# Redesigning an 88-residue minibinder against a HigA-family antidote protein

Target, the HigA-family addiction module antidote protein from Chloroflexota: METRDFGPLHPGEVLLEEFLTPLKISQHQLALAMRVAQQKINDIVRGKRSITPDTALRLAAALGTTPEFWLGLQQEYDLDCARGLFGDRIQMEVSKLLPR

Starting binder: MRRRRDRRRIRRLELILKFLKKAGGSDPASIQKLLSFLLRILARLMKPFKDFNPSDRRRLKAFYMEILKLAKKFREKLRRKRRRRKKA

Folding the sequences together gives this model.
């Protein structure tokens, strides 16, 4: 559950709101173009499935992006989630080995 | 409320820009295509510009200018690559 207005942003939201909806591409069309099961696209859009490197490569090919674009969004989401769940505990538990 | 949805979209666009700036060594043509697409989306978002509060308007304007600068840089990179291929 998001704790603020701008909680972690899953890359599936970016895919839906900034690519599929404006370009009038259905999830079915995207799944066909990517040669993946439609359920995979649905799960990603709903925030239930991560973008793996294979999926990032397929998205890049289908939409004209780079795979690094999608993987970067996924990494940011994963870190945002982890910071929200475990950040304070990790900061308290982990010893700093390098200055700064 | 319309303001919350606009702020969420601005956050999405900011993340898109962040990772476009970090995507290095990739196909310049693909990046240019994505930047052109983002400019079209941003132009649509800018249409109700006066409906945003002053803070959101400043953020959106700065973001639009960042996208333009990045698009110019990738157009120059693509032009340089094409010139080098002709000389090979």
């Amino acid at each position: 559950m998001e704790t603020r207005d701008f909680g972690p942003l899953h890359p599936g939201e970016v895919l839906l709101e900034e690519f599929l909806t404006p370009l009038k591409i259905s999830q079915h069309q995207l799944a066909l173009a990517m040669r993946v099961a439609q359920q995979k696209i649905n799960d990603i859009v709903r925030g239930k499935r991560s973008i793996t490197p294979d999926t990032a490569l397929r998205l890049a090919a289908a939409l004209g992006t780079t795979p690094e674009f999608w993987l970067g969004l996924q990494q940011e989401y994963d870190l945002d989630c982890a910071r929200g769940l475990f950040g304070d505990r990790i900061q308290m538990e982990v010893s700093k080995l390098l200055p700064r | 409320m319309r303001r919350r949805r606009d702020r969420r979209r601005i956050r999405r666009l900011e993340l898109i820009l962040k990772f476009l700036k970090k995507a290095g060594g990739s196909d310049p043509a693909s990046i240019q295509k994505l930047l052109s697409f983002l400019l079209r989306i941003l132009a649509r978002l800018m249409k109700p510009f006066k409906d945003f509060n002053p803070s959101d308007r400043r953020r959106l304007k700065a973001f639009y200018m960042e996208i333009l600068k990045l698009a110019k840089k990738f157009r120059e990179k693509l032009r340089r690559k094409r010139r080098r291929r002709k000389k090979a």

HigA proteins are the antitoxin halves of bacterial toxin-antitoxin pairs. The starting binder lays its first helix across three parts of the target: the loop from Asp5 to Leu9, the acidic helix carrying Glu13, Glu17 and Glu18, and the stretch from Phe69 to Glu76. Its second helix reaches target residues Phe19, Pro22, Leu23 and Thr65. Binder Arg8, Arg9 and Arg12 pair with the acidic helix, while binder Ile16 and Phe19 cover target Phe69.

No laboratory test lies behind this text: the structures and all effects on binding are computed predictions. Each round alters the working design, and a variant replaces it only if it is predicted to bind better.

## 1. Round 1: R8G + L13I + K18W

Bearing the R8G + L13I + K18W substitutions, the binder is predicted to bind the target less strongly, so the working design stays as it is. All three positions lie on helix 1. Arg8 hydrogen-bonds to the backbone of target Gly7, covers Leu9 and forms a salt bridge with Glu13; Leu13 rests on Glu18; Lys18 pairs with Glu76. The variant's pose is too uncertain to show what replaces these contacts. Losing two positive charges that face acidic residues may contribute, but the three effects cannot be separated.

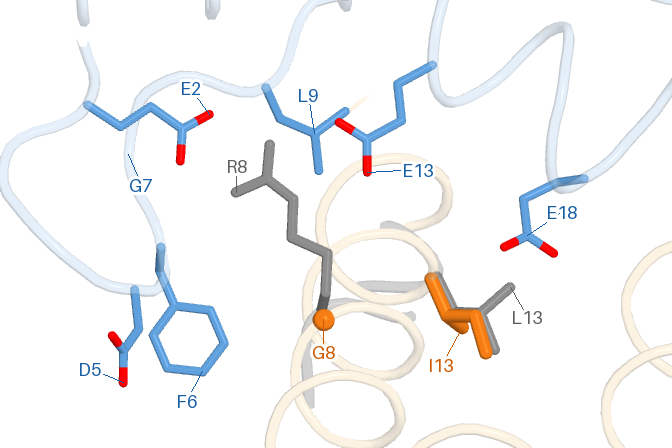
R8G and L13I, with the old side chains in gray, the new ones in orange and target residues in blue, including Gly7, Leu9, Glu13 and Glu18; the variant is laid onto the earlier pose. In every panel, a dashed line is a polar contact in that particular model; some don't hold up in repeat predictions, and the text doesn't count them.

## 2. Round 2: R4M + R11K

Per the run, R4M + R11K appears to be roughly neutral for predicted binding, and it is not carried forward. At the start of helix 1, Arg4 touches target Asp5, whereas Met4 makes only a marginal contact with Phe6. Lys11 gives up Arg11's salt bridge with Asp80 but keeps the hydrogen bond to the backbone of Gly7 and the contact with Leu9, and adds Phe6. The likely reason for the small effect is that lysine preserves arginine's positive charge.

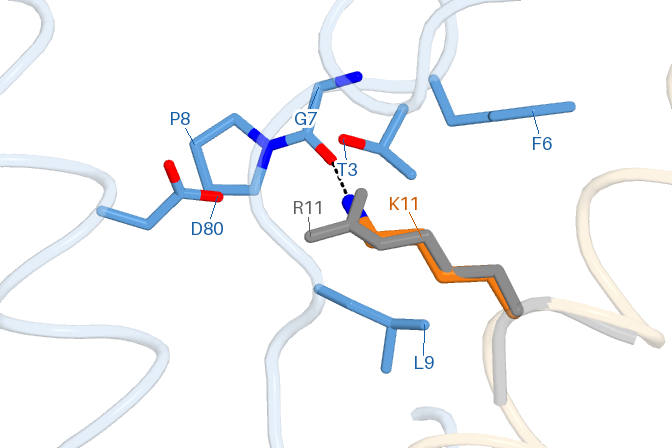
R11K near target residues Phe6, Gly7, Leu9 and Asp80.

## 3. Round 3: R8E + L20Y

R8E + L20Y is a large predicted loss for binding, and the working design is unchanged. Arg8 still pairs with target Glu13 there, and Leu20, further along helix 1, lies at the edge of Phe69. No reliable pose emerges for the variant. Glutamate would set a negative charge against Glu13, a plausible source of repulsion, though the contribution of Tyr20 remains unknown.

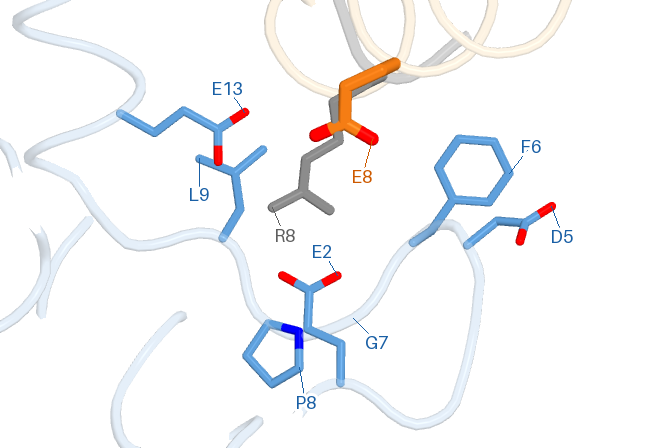
R8E near target residues Gly7, Leu9 and Glu13, with the variant laid onto the earlier pose.

## 4. Round 4: A23H

Probably, A23H leaves the binder binding the target more tightly, as the model predicts, and it joins the working design. Position 23 is near the end of helix 1. Both Ala23 and His23 contact target Glu68, and the larger, polar histidine may simply suit that residue better. Elsewhere, Arg8 gains contacts with Phe6 and Leu15 gains Leu73, while Arg4 loses Asp5 and helix 2 loses contacts with Thr65 and Phe19.

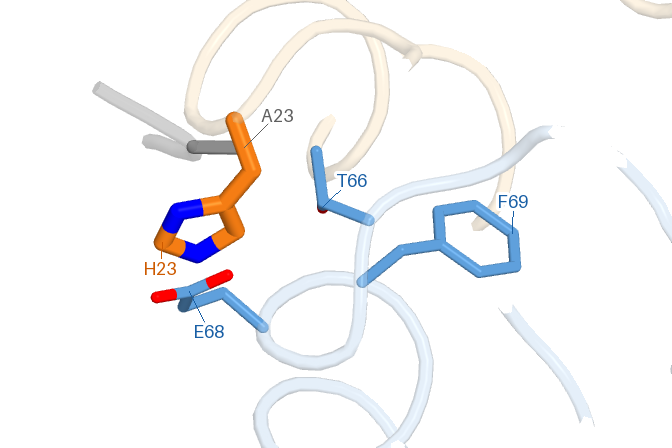
A23H near target residues Thr66, Glu68 and Phe69.

## 5. Round 5: F19A

Bearing the F19A substitution, the binder is predicted to bind the target less strongly, and the change is dropped. Phe19, in the middle of helix 1, covers target Phe69, Gly72, Leu73 and Glu76; Ala19 keeps only Phe69 and Leu73. The smaller side chain probably leaves part of this surface uncovered. Ser26 also loses its hydrogen bonds to Gly64 and Thr65, and new helix 2 contacts do not make up the difference.

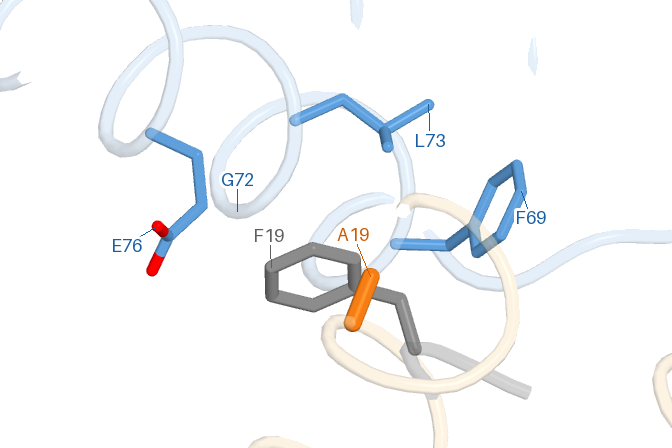
F19A near target residues Phe69, Gly72, Leu73 and Glu76.

## 6. Round 6: I16A + F19L + H23S

Per the run, I16A + F19L + H23S appears to compromise predicted binding, and the working design stands. Ile16 touches target Val14, Glu18 and Phe69, but Ala16 retains only Phe69. Leu19 holds Gly72 and Leu73 while losing Phe69 and Glu76, and Ser23 has no lasting contact where His23 met Glu68. All three replacements are smaller, which may explain the thinner coverage. The pose also shifts, and no single change can be blamed.

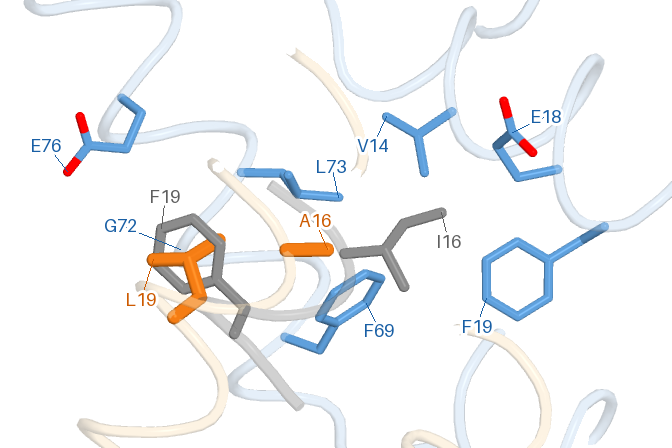
F19L and I16A near target residues Val14, Glu18, Phe69, Gly72 and Leu73.

## 7. Round 7: R11H + L15K + F37K

R11H + L15K + F37K is a large predicted loss for binding, and none of it is kept. In the working design, Arg11 covers target Leu9 but sits near the like-charged Arg4. Leu15 rests on Leu9, Leu73 and Glu76, and Phe37, on helix 2, touches Pro22 and Leu23. The new pose is unreliable. One possible cause is the charge that Lys15 brings to a largely greasy contact, but this round does not isolate it.

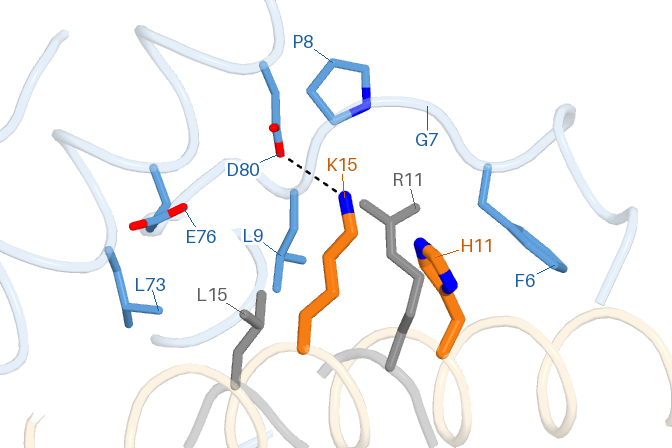
L15K and R11H near target residues Phe6, Leu9, Leu73 and Glu76.

## 8. Round 8: D27F

Probably, D27F leaves the binder binding the target much less tightly, according to the prediction, and it is rejected. Asp27 belongs to the loop after helix 1, where its backbone hydrogen-bonds to the backbone of target Gly64 and the residue sits against that glycine. The model cannot place the variant with confidence. Phenylalanine's bulk may be hard to fit into so close a loop contact.

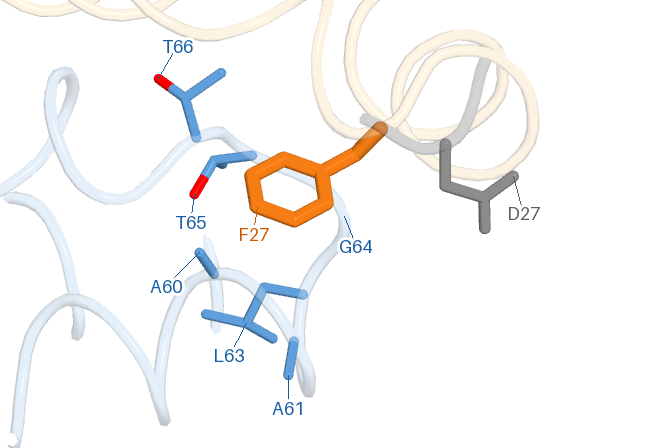
D27F near target residues Ala60, Leu63, Gly64 and Thr65, with the variant laid onto the earlier pose.

## 9. Round 9: R8F + D27N + L34A

Bearing the R8F + D27N + L34A substitutions, the binder is predicted to bind the target less strongly, and the working design does not change. Arg8 there bonds to the backbone of target Phe6, Gly7 and Pro8 and pairs with Glu13; Asp27 meets Gly64; Leu34, on helix 2, touches Phe19. In the variant, which adopts a different pose, none of the three new residues holds a steady contact. Uncharged Phe8 cannot pair with Glu13, a likely part of the loss, but the shares remain unresolved.

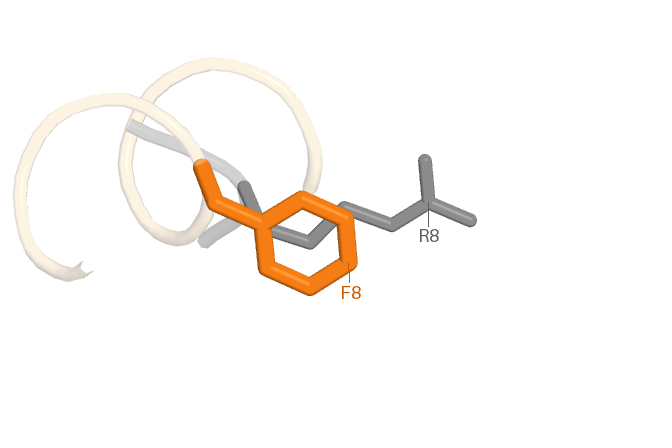
R8F, with the old binder laid onto the new pose; no target residue is close enough to be drawn.

## 10. Round 10: R8Q

Per the run, R8Q appears to compromise predicted binding severely, and Arg8 stays. This round tests position 8 alone. Glutamine is polar and can still hydrogen-bond, but it has no charge with which to keep the salt bridge to target Glu13, and that is the probable weakness. No dependable pose shows which contacts survive.

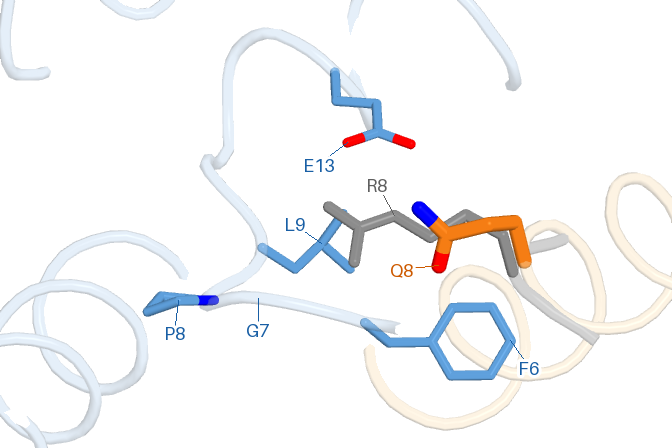
R8Q near target residues Phe6, Gly7, Leu9 and Glu13.

## 11. Round 11: G25E

G25E is a predicted gain for binding, and it enters the working design. Position 25 lies in the loop after helix 1. Glycine and glutamate alike make only marginal contact with target Gly64, Thr65 and Thr66, so the direct contacts do not explain the gain. Other changes accompany it: Arg4 regains Asp5, Arg11 forms a salt bridge with Glu76, and the backbone of His23 hydrogen-bonds to Thr66.

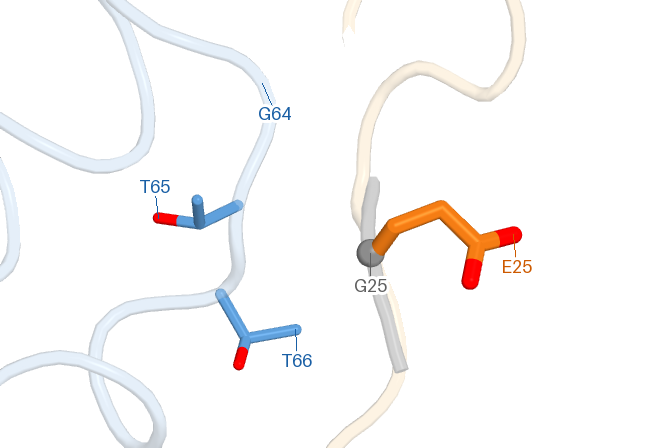
G25E near target residues Gly64, Thr65 and Thr66.

## 12. Round 12: R11H + L38M

Probably, R11H + L38M leaves the binder binding the target more tightly, as predicted, and both substitutions are carried forward. His11 keeps the contact with target Leu9 but gives up Arg11's salt bridge with Glu76. On helix 2, Leu38 only grazes Glu18, and Met38 has no steady contact. Arg8 and Leu15 lose some contacts too. The interface therefore offers no clear reason for the gain, and neither change can claim it.

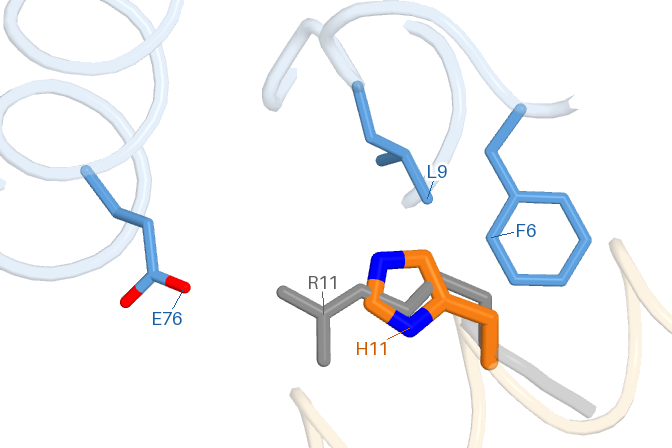
R11H near target residues Phe6, Leu9 and Glu76.

## 13. Round 13: S26A + E66M

Bearing the S26A + E66M substitutions, the binder is predicted to bind the target much less strongly, and the pair is discarded. Loop residue Ser26 hydrogen-bonds to target Gly64 through its backbone and to the backbone of Gly64 and Thr65 through its side chain. Ala26 has no hydroxyl and only grazes this segment, a likely reason for the drop. Residue 66, on helix 3, has no steady target contact before or after, but its effect is not tested separately.

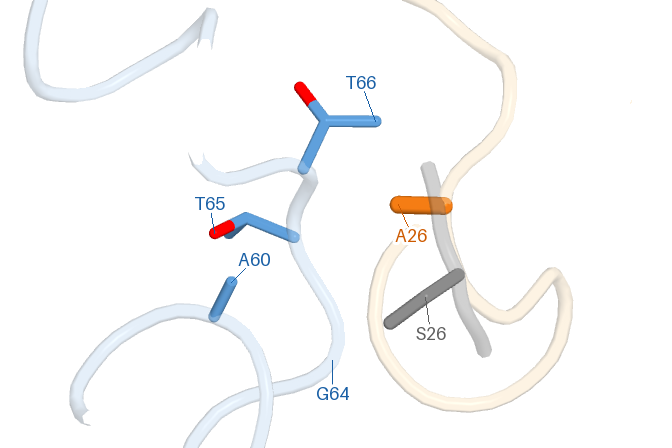
S26A near target residues Ala60, Gly64, Thr65 and Thr66.

## 14. Round 14: L20K

Per the run, L20K appears to compromise predicted binding severely, and Leu20 is retained. Both leucine and lysine touch target Phe69, so contact alone does not account for the result. A charged side chain is probably a poorer partner for this aromatic ring than a greasy one. His23 also loses Phe69, and Ser26 loses its hydrogen bonds to Gly64.

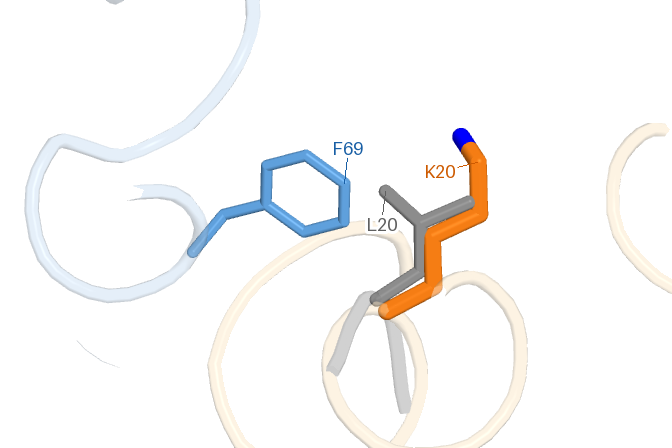
L20K near target residue Phe69.

## 15. Round 15: D6L + L15K + F37K

D6L + L15K + F37K is a large predicted loss for binding, and the working design is left alone. Asp6 has no steady target contact, Leu15 rests on target Leu9 and Leu73, and Phe37 touches Pro22. The variant again lacks a reliable pose. Charged Lys15 may be ill suited to the two leucines, as in round 7, but it has yet to be tested alone.

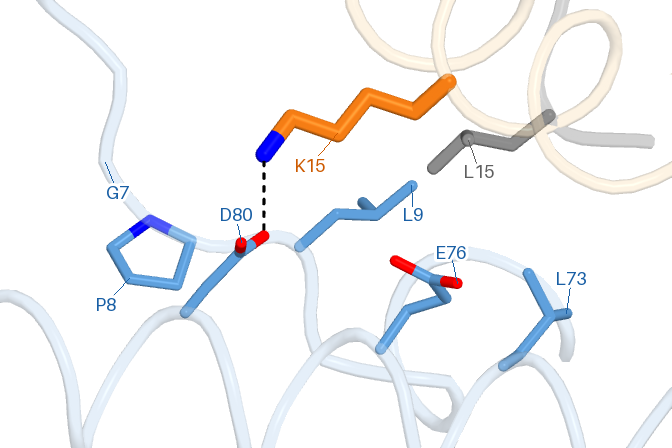
L15K near target residues Leu9, Leu73, Glu76 and Asp80.

## 16. Round 16: R4A + H11Y + F37K

Probably, R4A + H11Y + F37K leaves the binder binding the target more tightly, by the model's estimate, and all three changes are adopted. Residue 4 has no steady contact before or after. His11 meets only target Leu9, whereas Tyr11 also reaches Arg4 and Phe6; its larger aromatic ring may account for the wider contact. Lys37 keeps Phe37's contact with Pro22. Nearby, Arg7 gains a salt bridge with Asp5, and Lys33 gains Leu23. The gain belongs to the set.

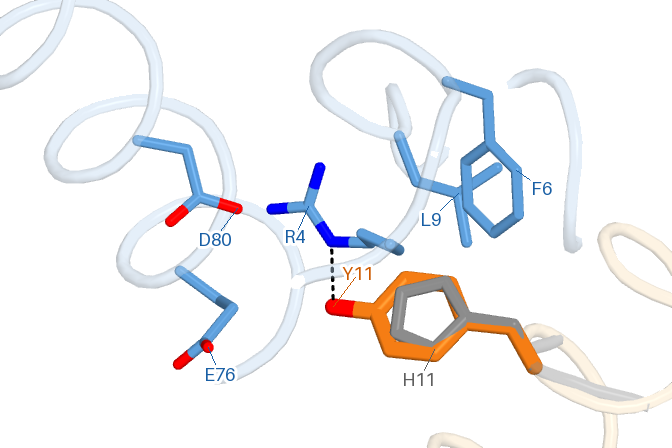
H11Y near target residues Arg4, Phe6, Leu9 and Glu76.

## 17. Round 17: L39G

Bearing the L39G substitution, the binder is predicted to bind the target with about the same strength, and the change is not carried forward. Residue 39, on helix 2, has no steady target contact as leucine or as glycine, which fits the small effect.

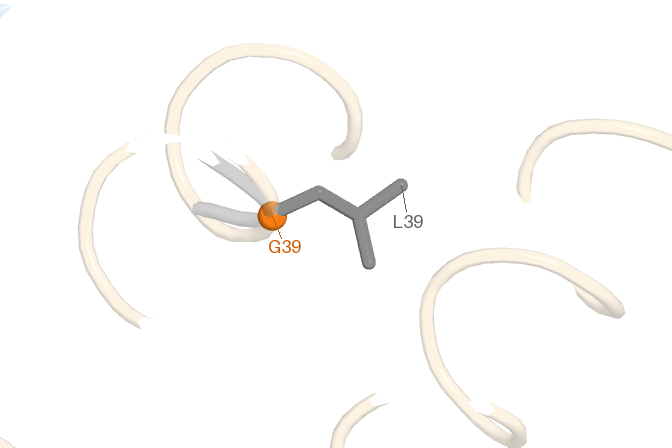
L39G, with no target residue close enough to be drawn.

## 18. Final design

The best design is the one adopted in round 16. It is predicted to bind far more strongly than the starting binder, with a confidently modelled interface. It carries R4A, R11Y, A23H, G25E, F37K and L38M relative to the start.

Final binder: MRRARDRRRIYRLELILKFLKKHGESDPASIQKLLSKMLRILARLMKPFKDFNPSDRRRLKAFYMEILKLAKKFREKLRRKRRRRKKA

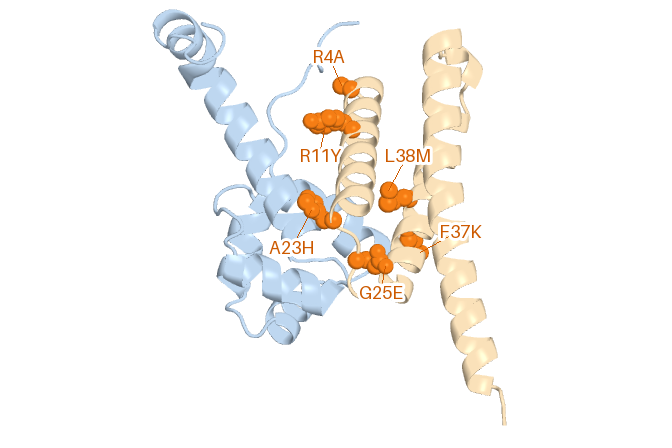
The whole final complex, with the target in pale blue, the binder in pale orange and the side chains that differ from the start as orange spheres.

## 19. What this target wants from a binder

The predictions favor a positively charged first helix facing the target's acidic one. Arg8 is the best-tested position: glutamine alone brings a large predicted loss, and glycine, glutamate and phenylalanine all appear in losing sets. Arg9 and Arg12 pair with Glu18 and Glu13 in the final model, but neither is tested.

Around target Phe69 and Leu73, the predictions favor greasy side chains. Phe19 should stay large, since alanine alone weakens predicted binding, and Leu20 should not become lysine. Ile16 and Leu15 seem worth keeping, although their replacements are tried only in combination. Position 11 is more adaptable, and tyrosine there spans Leu9, Phe6 and Arg4 in the best model.

The loop facing Gly64 and Thr65 calls for a close fit. Phenylalanine at position 27 is strongly disfavored, and Ser26 is probably best kept for its hydrogen bonds. Histidine at 23 and glutamate at 25 each help when introduced alone, the latter without a clear contact-based reason. Lysine at 37 appears in both losing and winning sets, so it is tolerated in the right context rather than shown to help.